The target is a bacterial DUF6948 domain-containing protein.

Target sequence: MTTQQQENQQGRPVLVTTAHRGVFFGYANATDGETITLTRARLCVYWSPKLRGFMGLAAHGPDADCRIGPAADITLRAITSVVEVAAEAVARFEAAPWR

Starting minibinder sequence: MTFRELREILEKNEDEGMRELLRLFQEKHPDLDYSAMMQWMGAIKAAVLETLNNDDENVENFI

All structures and binding outcomes here are computed predictions, and none has been measured.

## Round 1: L52N

The binder's Leu52, in a loop, lies against target Thr75 and Arg77 and shares a backbone hydrogen bond with Thr75. What happens when L52N makes it polar?

Predicted affinity is lower, and the starting design remains the baseline. The variant cannot be placed reliably, but asparagine probably covers this surface less well than leucine.

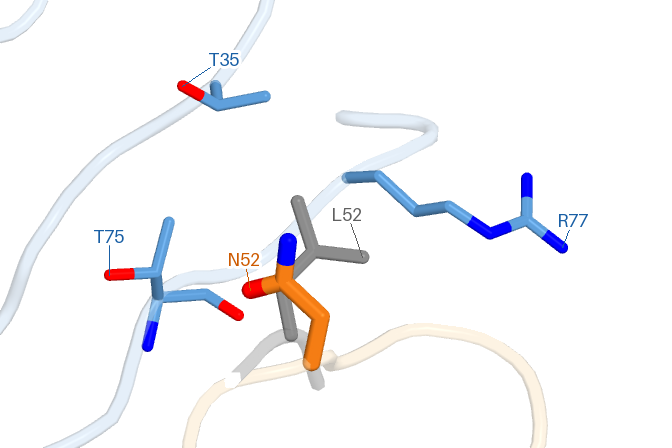
L52N laid onto the baseline's pose, with the old side chain in gray, the new one in orange and target Thr35, Thr75 and Arg77 in blue. These views use one predicted model apiece and draw its polar contacts as dashes; only those that persist from model to model count as bonds in the text.

## Round 2: E50R

Glu50, on the binder's third helix, hydrogen-bonds to target Thr18 and His20 and pairs its backbone with that of Arg77. What does reversing its charge with E50R do?

The variant is expected to be a weaker binder. Its pose is uncertain, though arginine presumably cannot accept the hydrogen bonds that glutamate does, and would bring positive charge near target Arg77.

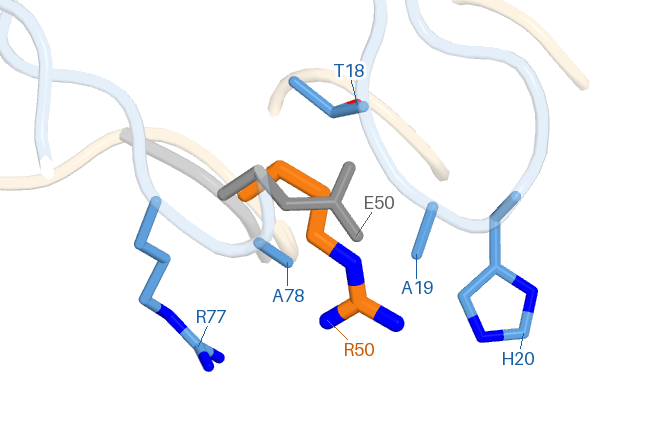
E50R with target Thr18, His20 and Arg77.

## Round 3: I44W

On the same helix, Ile44 only grazes target Leu43. How does the much larger side chain of I44W fare?

Predicted affinity is far lower. No dependable pose emerges; perhaps the rigid indole needs more room than this position offers.

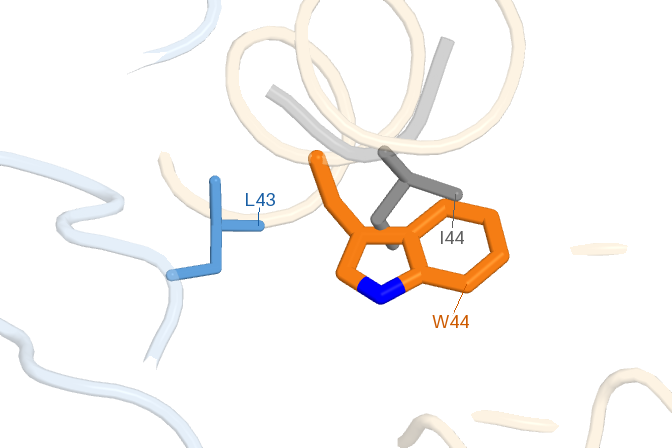
I44W beside target Leu43.

## Round 4: F62Y

The binder's loop residue Phe62 rests on target Pro70. Does the hydroxyl added by F62Y matter?

Predicted affinity is higher, and this variant becomes the baseline. Tyr62 still rests on Pro70 and also reaches target Leu43, which may give the ring a snugger seat in this design.

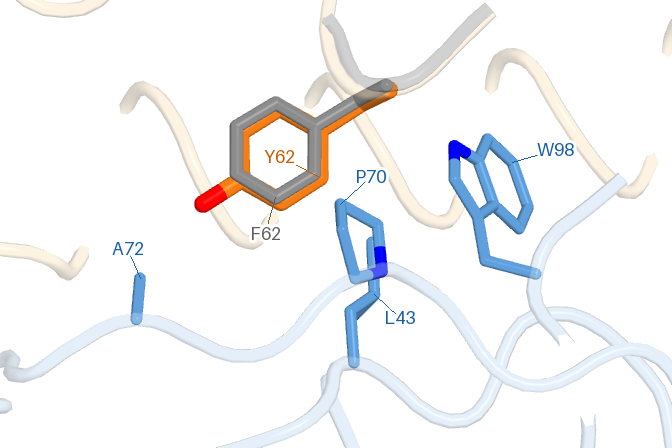
F62Y among target Leu43, Pro70, Ala72 and Trp98.

## Round 5: L52F

Return to binder Leu52, lying across target Thr75 and Arg77. What should we expect from L52F, which is still hydrophobic but larger?

We should expect a weaker binder, so leucine stays. Phe52 keeps the old contacts and adds target Thr35, while binder Arg7 now sits near the similarly charged target Arg77. The flat ring may suit this surface less well than a branched chain, despite touching more of it.

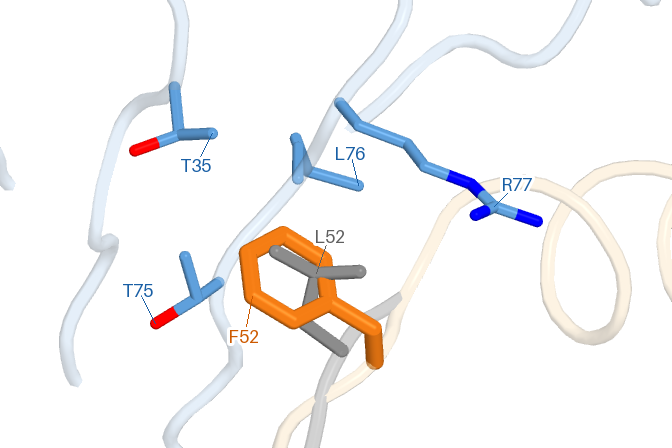
L52F with target Thr35, Thr75 and Arg77.

## Round 6: A43G

Ala43, in the binder's third helix, meets target Leu43 and Val45. What follows when A43G removes its methyl group?

The mutation lowers predicted affinity. Gly43 only brushes target Leu43 and no longer meets Val45, so it probably leaves a gap, and glycine also tends to loosen a helix.

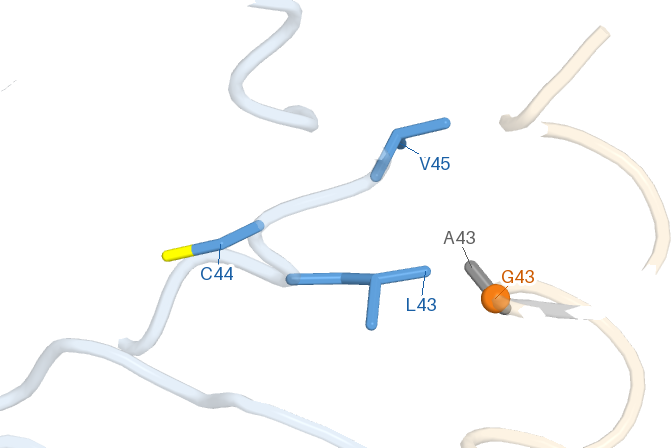
A43G facing target Leu43, Cys44 and Val45.

## Round 7: A46L

A turn along the helix, binder Ala46 sits against target His20. How does the interface respond to the longer hydrophobic chain of A46L?

This design is expected to be a much weaker binder. With no trustworthy pose, we can only infer that the helix runs too close to the target's His20 loop to admit leucine.

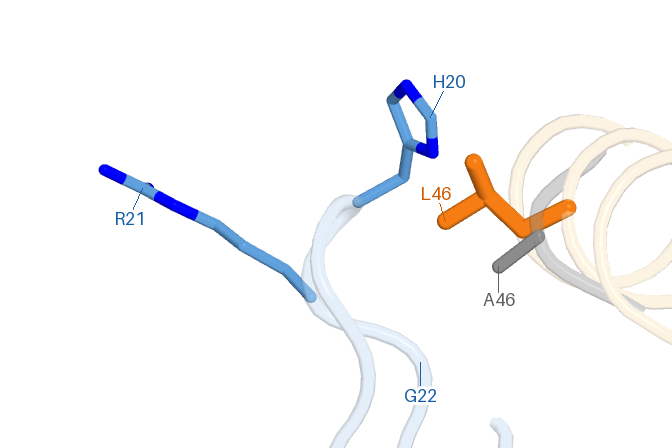
A46L near target His20, Arg21 and Gly22.

## Round 8: A47G

Next door, binder Ala47 touches target Phe24 and Leu43. Which way does trimming it with A47G move the prediction?

Predicted affinity comes out lower, and the binder's placement is unclear. A likely cost is the lost cover over these hydrophobic residues, along with a more flexible helix.

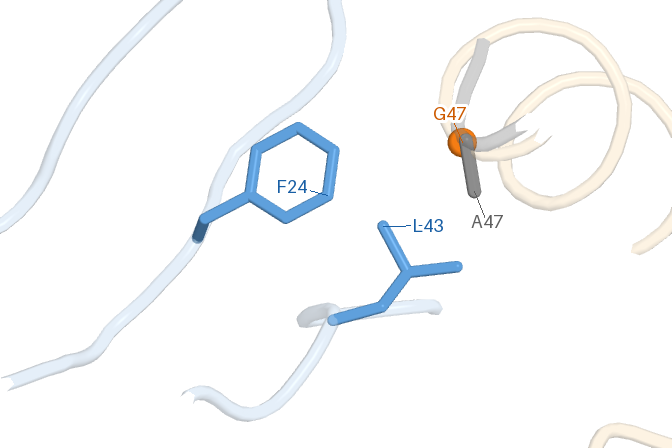
A47G opposite target Phe24 and Leu43.

## Round 9: A47L

Binder Ala47 is therefore still in place against target Phe24 and Leu43. What if A47L enlarges it instead?

Predicted affinity is much higher, and the mutation joins F62Y in the baseline. Leu47 contacts the same target residues, and farther back along the helix Ala36 now meets target Tyr46. Leucine probably fills hydrophobic space that alanine leaves partly empty.

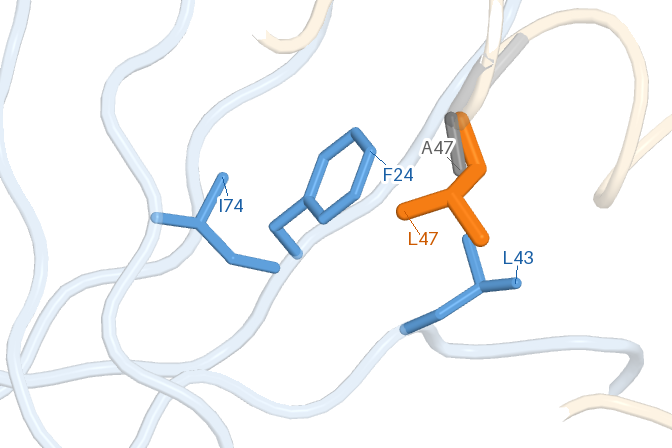
A47L with target Phe24, Leu43 and Ile74.

## Round 10: A43Q

Binder Ala43 offers target Leu43 and Val45 just a methyl group. What comes of A43Q, with its longer chain and amide tip?

The result is expected to be a weaker binder. Yet Gln43 hydrogen-bonds to the target backbone at Arg21 and Val23, and adds Gly22, Cys44 and Trp47 to its contacts. These gains do not explain the outcome; possibly the amide pays more to shed water than its new bonds return.

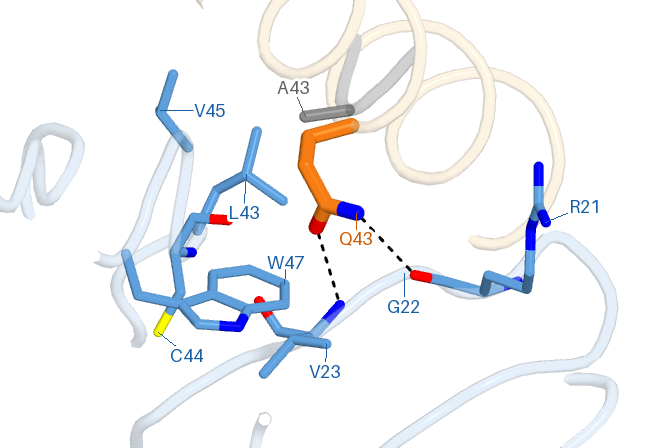
A43Q amid target Arg21, Val23, Leu43, Val45 and Trp47.

## Round 11: N54E

Asn54, in a binder loop, skims target Asp73 and Ile74. Does the negative charge of N54E change anything?

Predicted affinity is about the same, and the baseline stands. Glu54 makes only glancing contact with Asp73, so it probably faces mostly water. Binder Asn61 loses its backbone hydrogen bond to target Trp98, and Tyr62 leaves target Leu43, without evident cost.

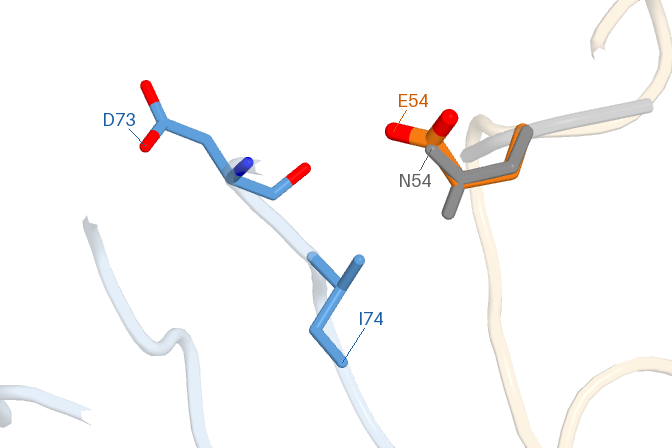
N54E beside target Asp73 and Ile74.

## Round 12: L47K

Binder Leu47 covers target Phe24 and Leu43. Can L47K do that job with a long hydrocarbon stem ending in a charge?

Predicted affinity is far lower, so leucine is kept. Lys47 touches the same residues, but likely buries its charge on a nonpolar patch. The binder's Asn61 bond to target Trp98 and Tyr62 contact with target Leu43 also disappear, though the previous round suggests they matter little.

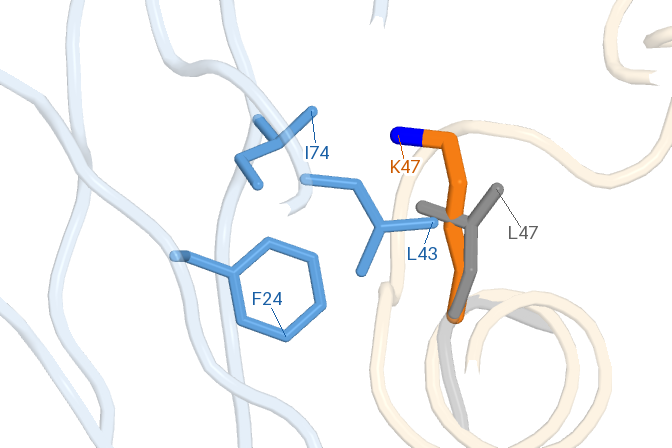
L47K against target Phe24, Leu43 and Ile74.

## Round 13: W40R

Trp40, on the binder's third helix, lies against target Val45, Arg67 and Trp98. How does another large side chain, introduced by W40R, compare?

A far weaker binder is expected. Arg40 still reaches Val45 and Arg67 but loses Trp98, while binder Ala36 and Tyr62 come away from target Tyr46 and Leu43, respectively. Losing the broad aromatic face probably hurts, as may the positive charge now close to target Arg67.

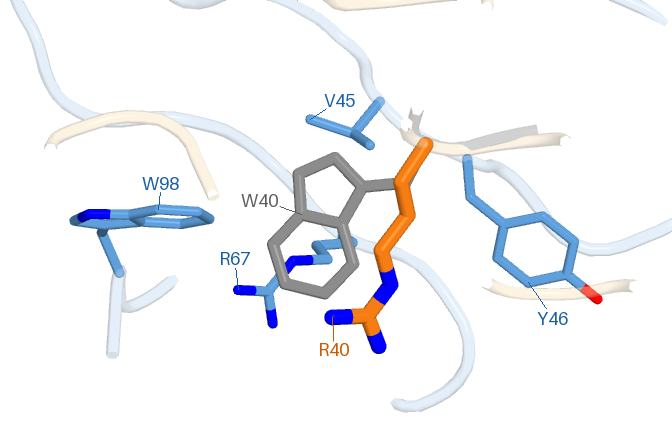
W40R with target Val45, Arg67 and Trp98.

## Round 14: Y62F

Binder Tyr62 touches target Leu43 and Pro70. With Leu47 now in the binder, what does going back with Y62F do?

Predicted affinity is essentially unchanged, and tyrosine stays. Phe62 contacts target Pro70 and Ala72, and binder Asn61 loses its bond to target Trp98. The contacts do not explain the difference from round 4; the hydroxyl's value may depend on the rest of the design.

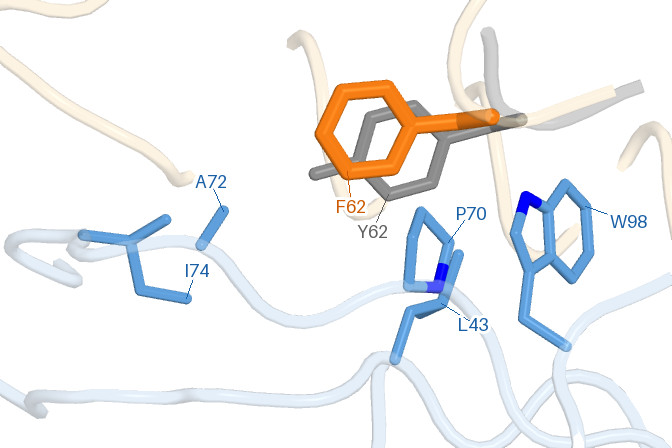
Y62F near target Leu43, Pro70 and Ala72.

## Round 15: N53Q

The binder's loop residue Asn53 has no lasting contact with the target. Does the extra reach of N53Q count?

Predicted affinity holds roughly level, and the mutation is not carried forward. Gln53 just brushes target Thr75, presumably too lightly to contribute.

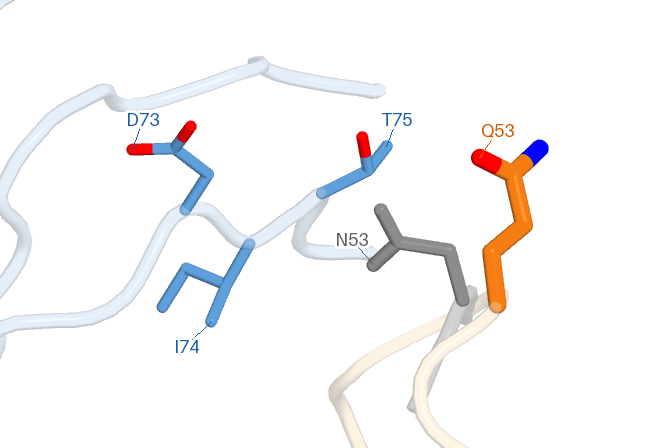
N53Q alongside target Asp73, Ile74 and Thr75.

## Round 16: L52F

Binder Leu52 still lies on target Thr75 and Arg77, its backbone bonded to Thr75. How does L52F behave on the present baseline?

Again, predicted affinity is lower. Phe52 adds target Thr35 but this time lacks the backbone bond, and binder Asn61 and Tyr62 part from target Trp98 and Leu43, respectively. Since these details differ from round 5, an awkward fit of the ring is a plausible shared cause.

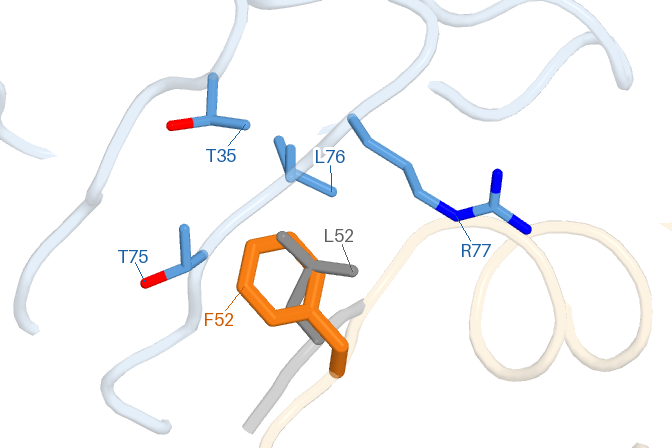
L52F beside target Thr35, Thr75, Leu76 and Arg77.

## Round 17: A43K

Binder Ala43 remains against target Leu43 and Val45. After glycine and glutamine, what does lysine bring in A43K?

The variant is expected to be a stronger binder and becomes the baseline. Lys43 retains those contacts, reaches target Trp47 and hydrogen-bonds to the backbone of Val45, although binder Asn61 and Tyr62 let go of target Trp98 and Leu43. Its hydrocarbon stem may suit the nonpolar surface better than glutamine's amide does, while its amine finds a backbone partner.

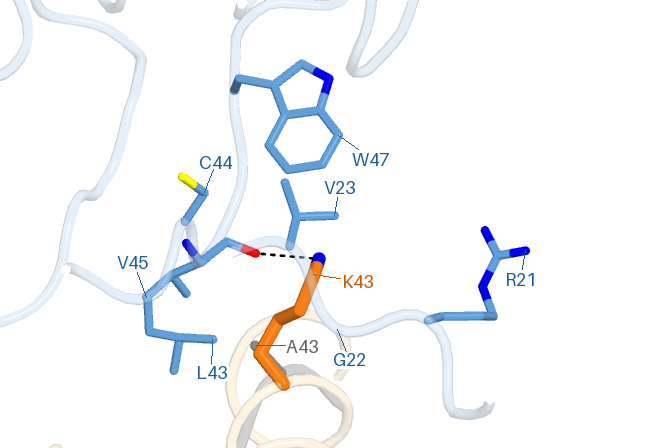
A43K with target Leu43, Val45 and Trp47.

## Round 18: A36W

Ala36, earlier in the binder's third helix, touches target Tyr46. What happens when A36W offers that tyrosine an aromatic partner?

Predicted affinity ends up lower, so alanine stays. Trp36 contacts Tyr46, but binder Gln39 no longer does, suggesting that the large ring displaces a useful neighbor. A new hydrogen bond from binder Asn54 to the backbone of target Asp73 apparently does not compensate.

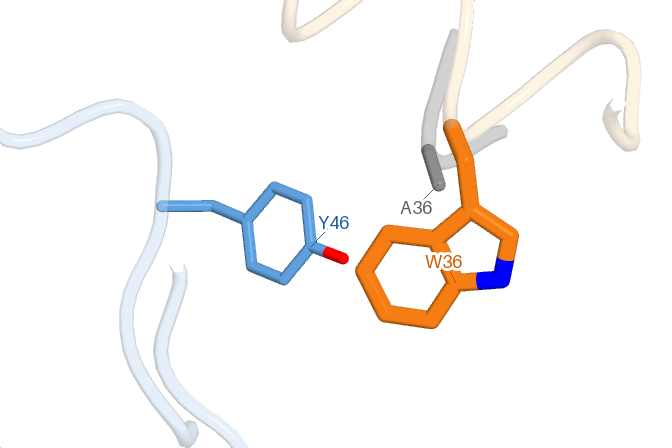
A36W next to target Tyr46.

## Round 19: W40S

Binder Trp40 still spans target Val45, Arg67 and Trp98. How does a small, uncharged replacement, W40S, fare?

It is expected to be a much weaker binder, and its pose cannot be settled. Since serine carries no charge, this result and W40R together suggest that the indole's broad surface is what matters.

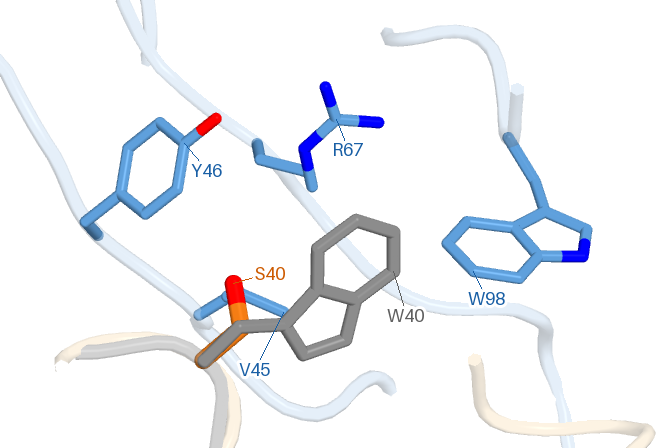
W40S laid onto the baseline's pose, with target Val45, Arg67 and Trp98.

## What the target wants

The best design of the series carries A43K/A47L/F62Y, and its predicted affinity is far higher than that of the starting design.

Final sequence: MTFRELREILEKNEDEGMRELLRLFQEKHPDLDYSAMMQWMGKIKALVLETLNNDDENVENYI

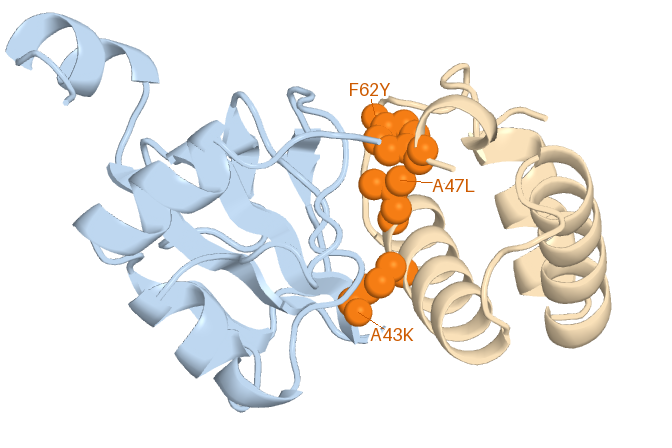
The whole final complex, with the target in pale blue, the binder in pale orange and the A43K/A47L/F62Y side chains as orange spheres.

The predictions favor a binder helix whose side chains are sized to each site. They favor tryptophan at position 40 against target Val45, Arg67 and Trp98, and leucine at 47 over target Phe24 and Leu43. Lysine does best at 43, where it bonds to the backbone of target Val45. Near target His20, the preference is for a small alanine at 46 and a hydrogen-bonding glutamate at 50, while alanine at 36 lets binder Gln39 share target Tyr46.

Beyond the helix, they favor leucine at binder position 52, with its backbone paired to target Thr75. Either tyrosine or phenylalanine serves at 62 once binder Leu47 is present, and positions 53 and 54 tolerate the polar mutations tried.

In the binder, the predictions argue against extra bulk at 36, 44 and 46, glycine or glutamine at 43, glycine or lysine at 47, arginine or serine at 40, arginine at 50, and asparagine or phenylalanine at 52. Touching more of the target does not by itself raise predicted affinity: the side chain's shape and polarity need to suit the surface it meets.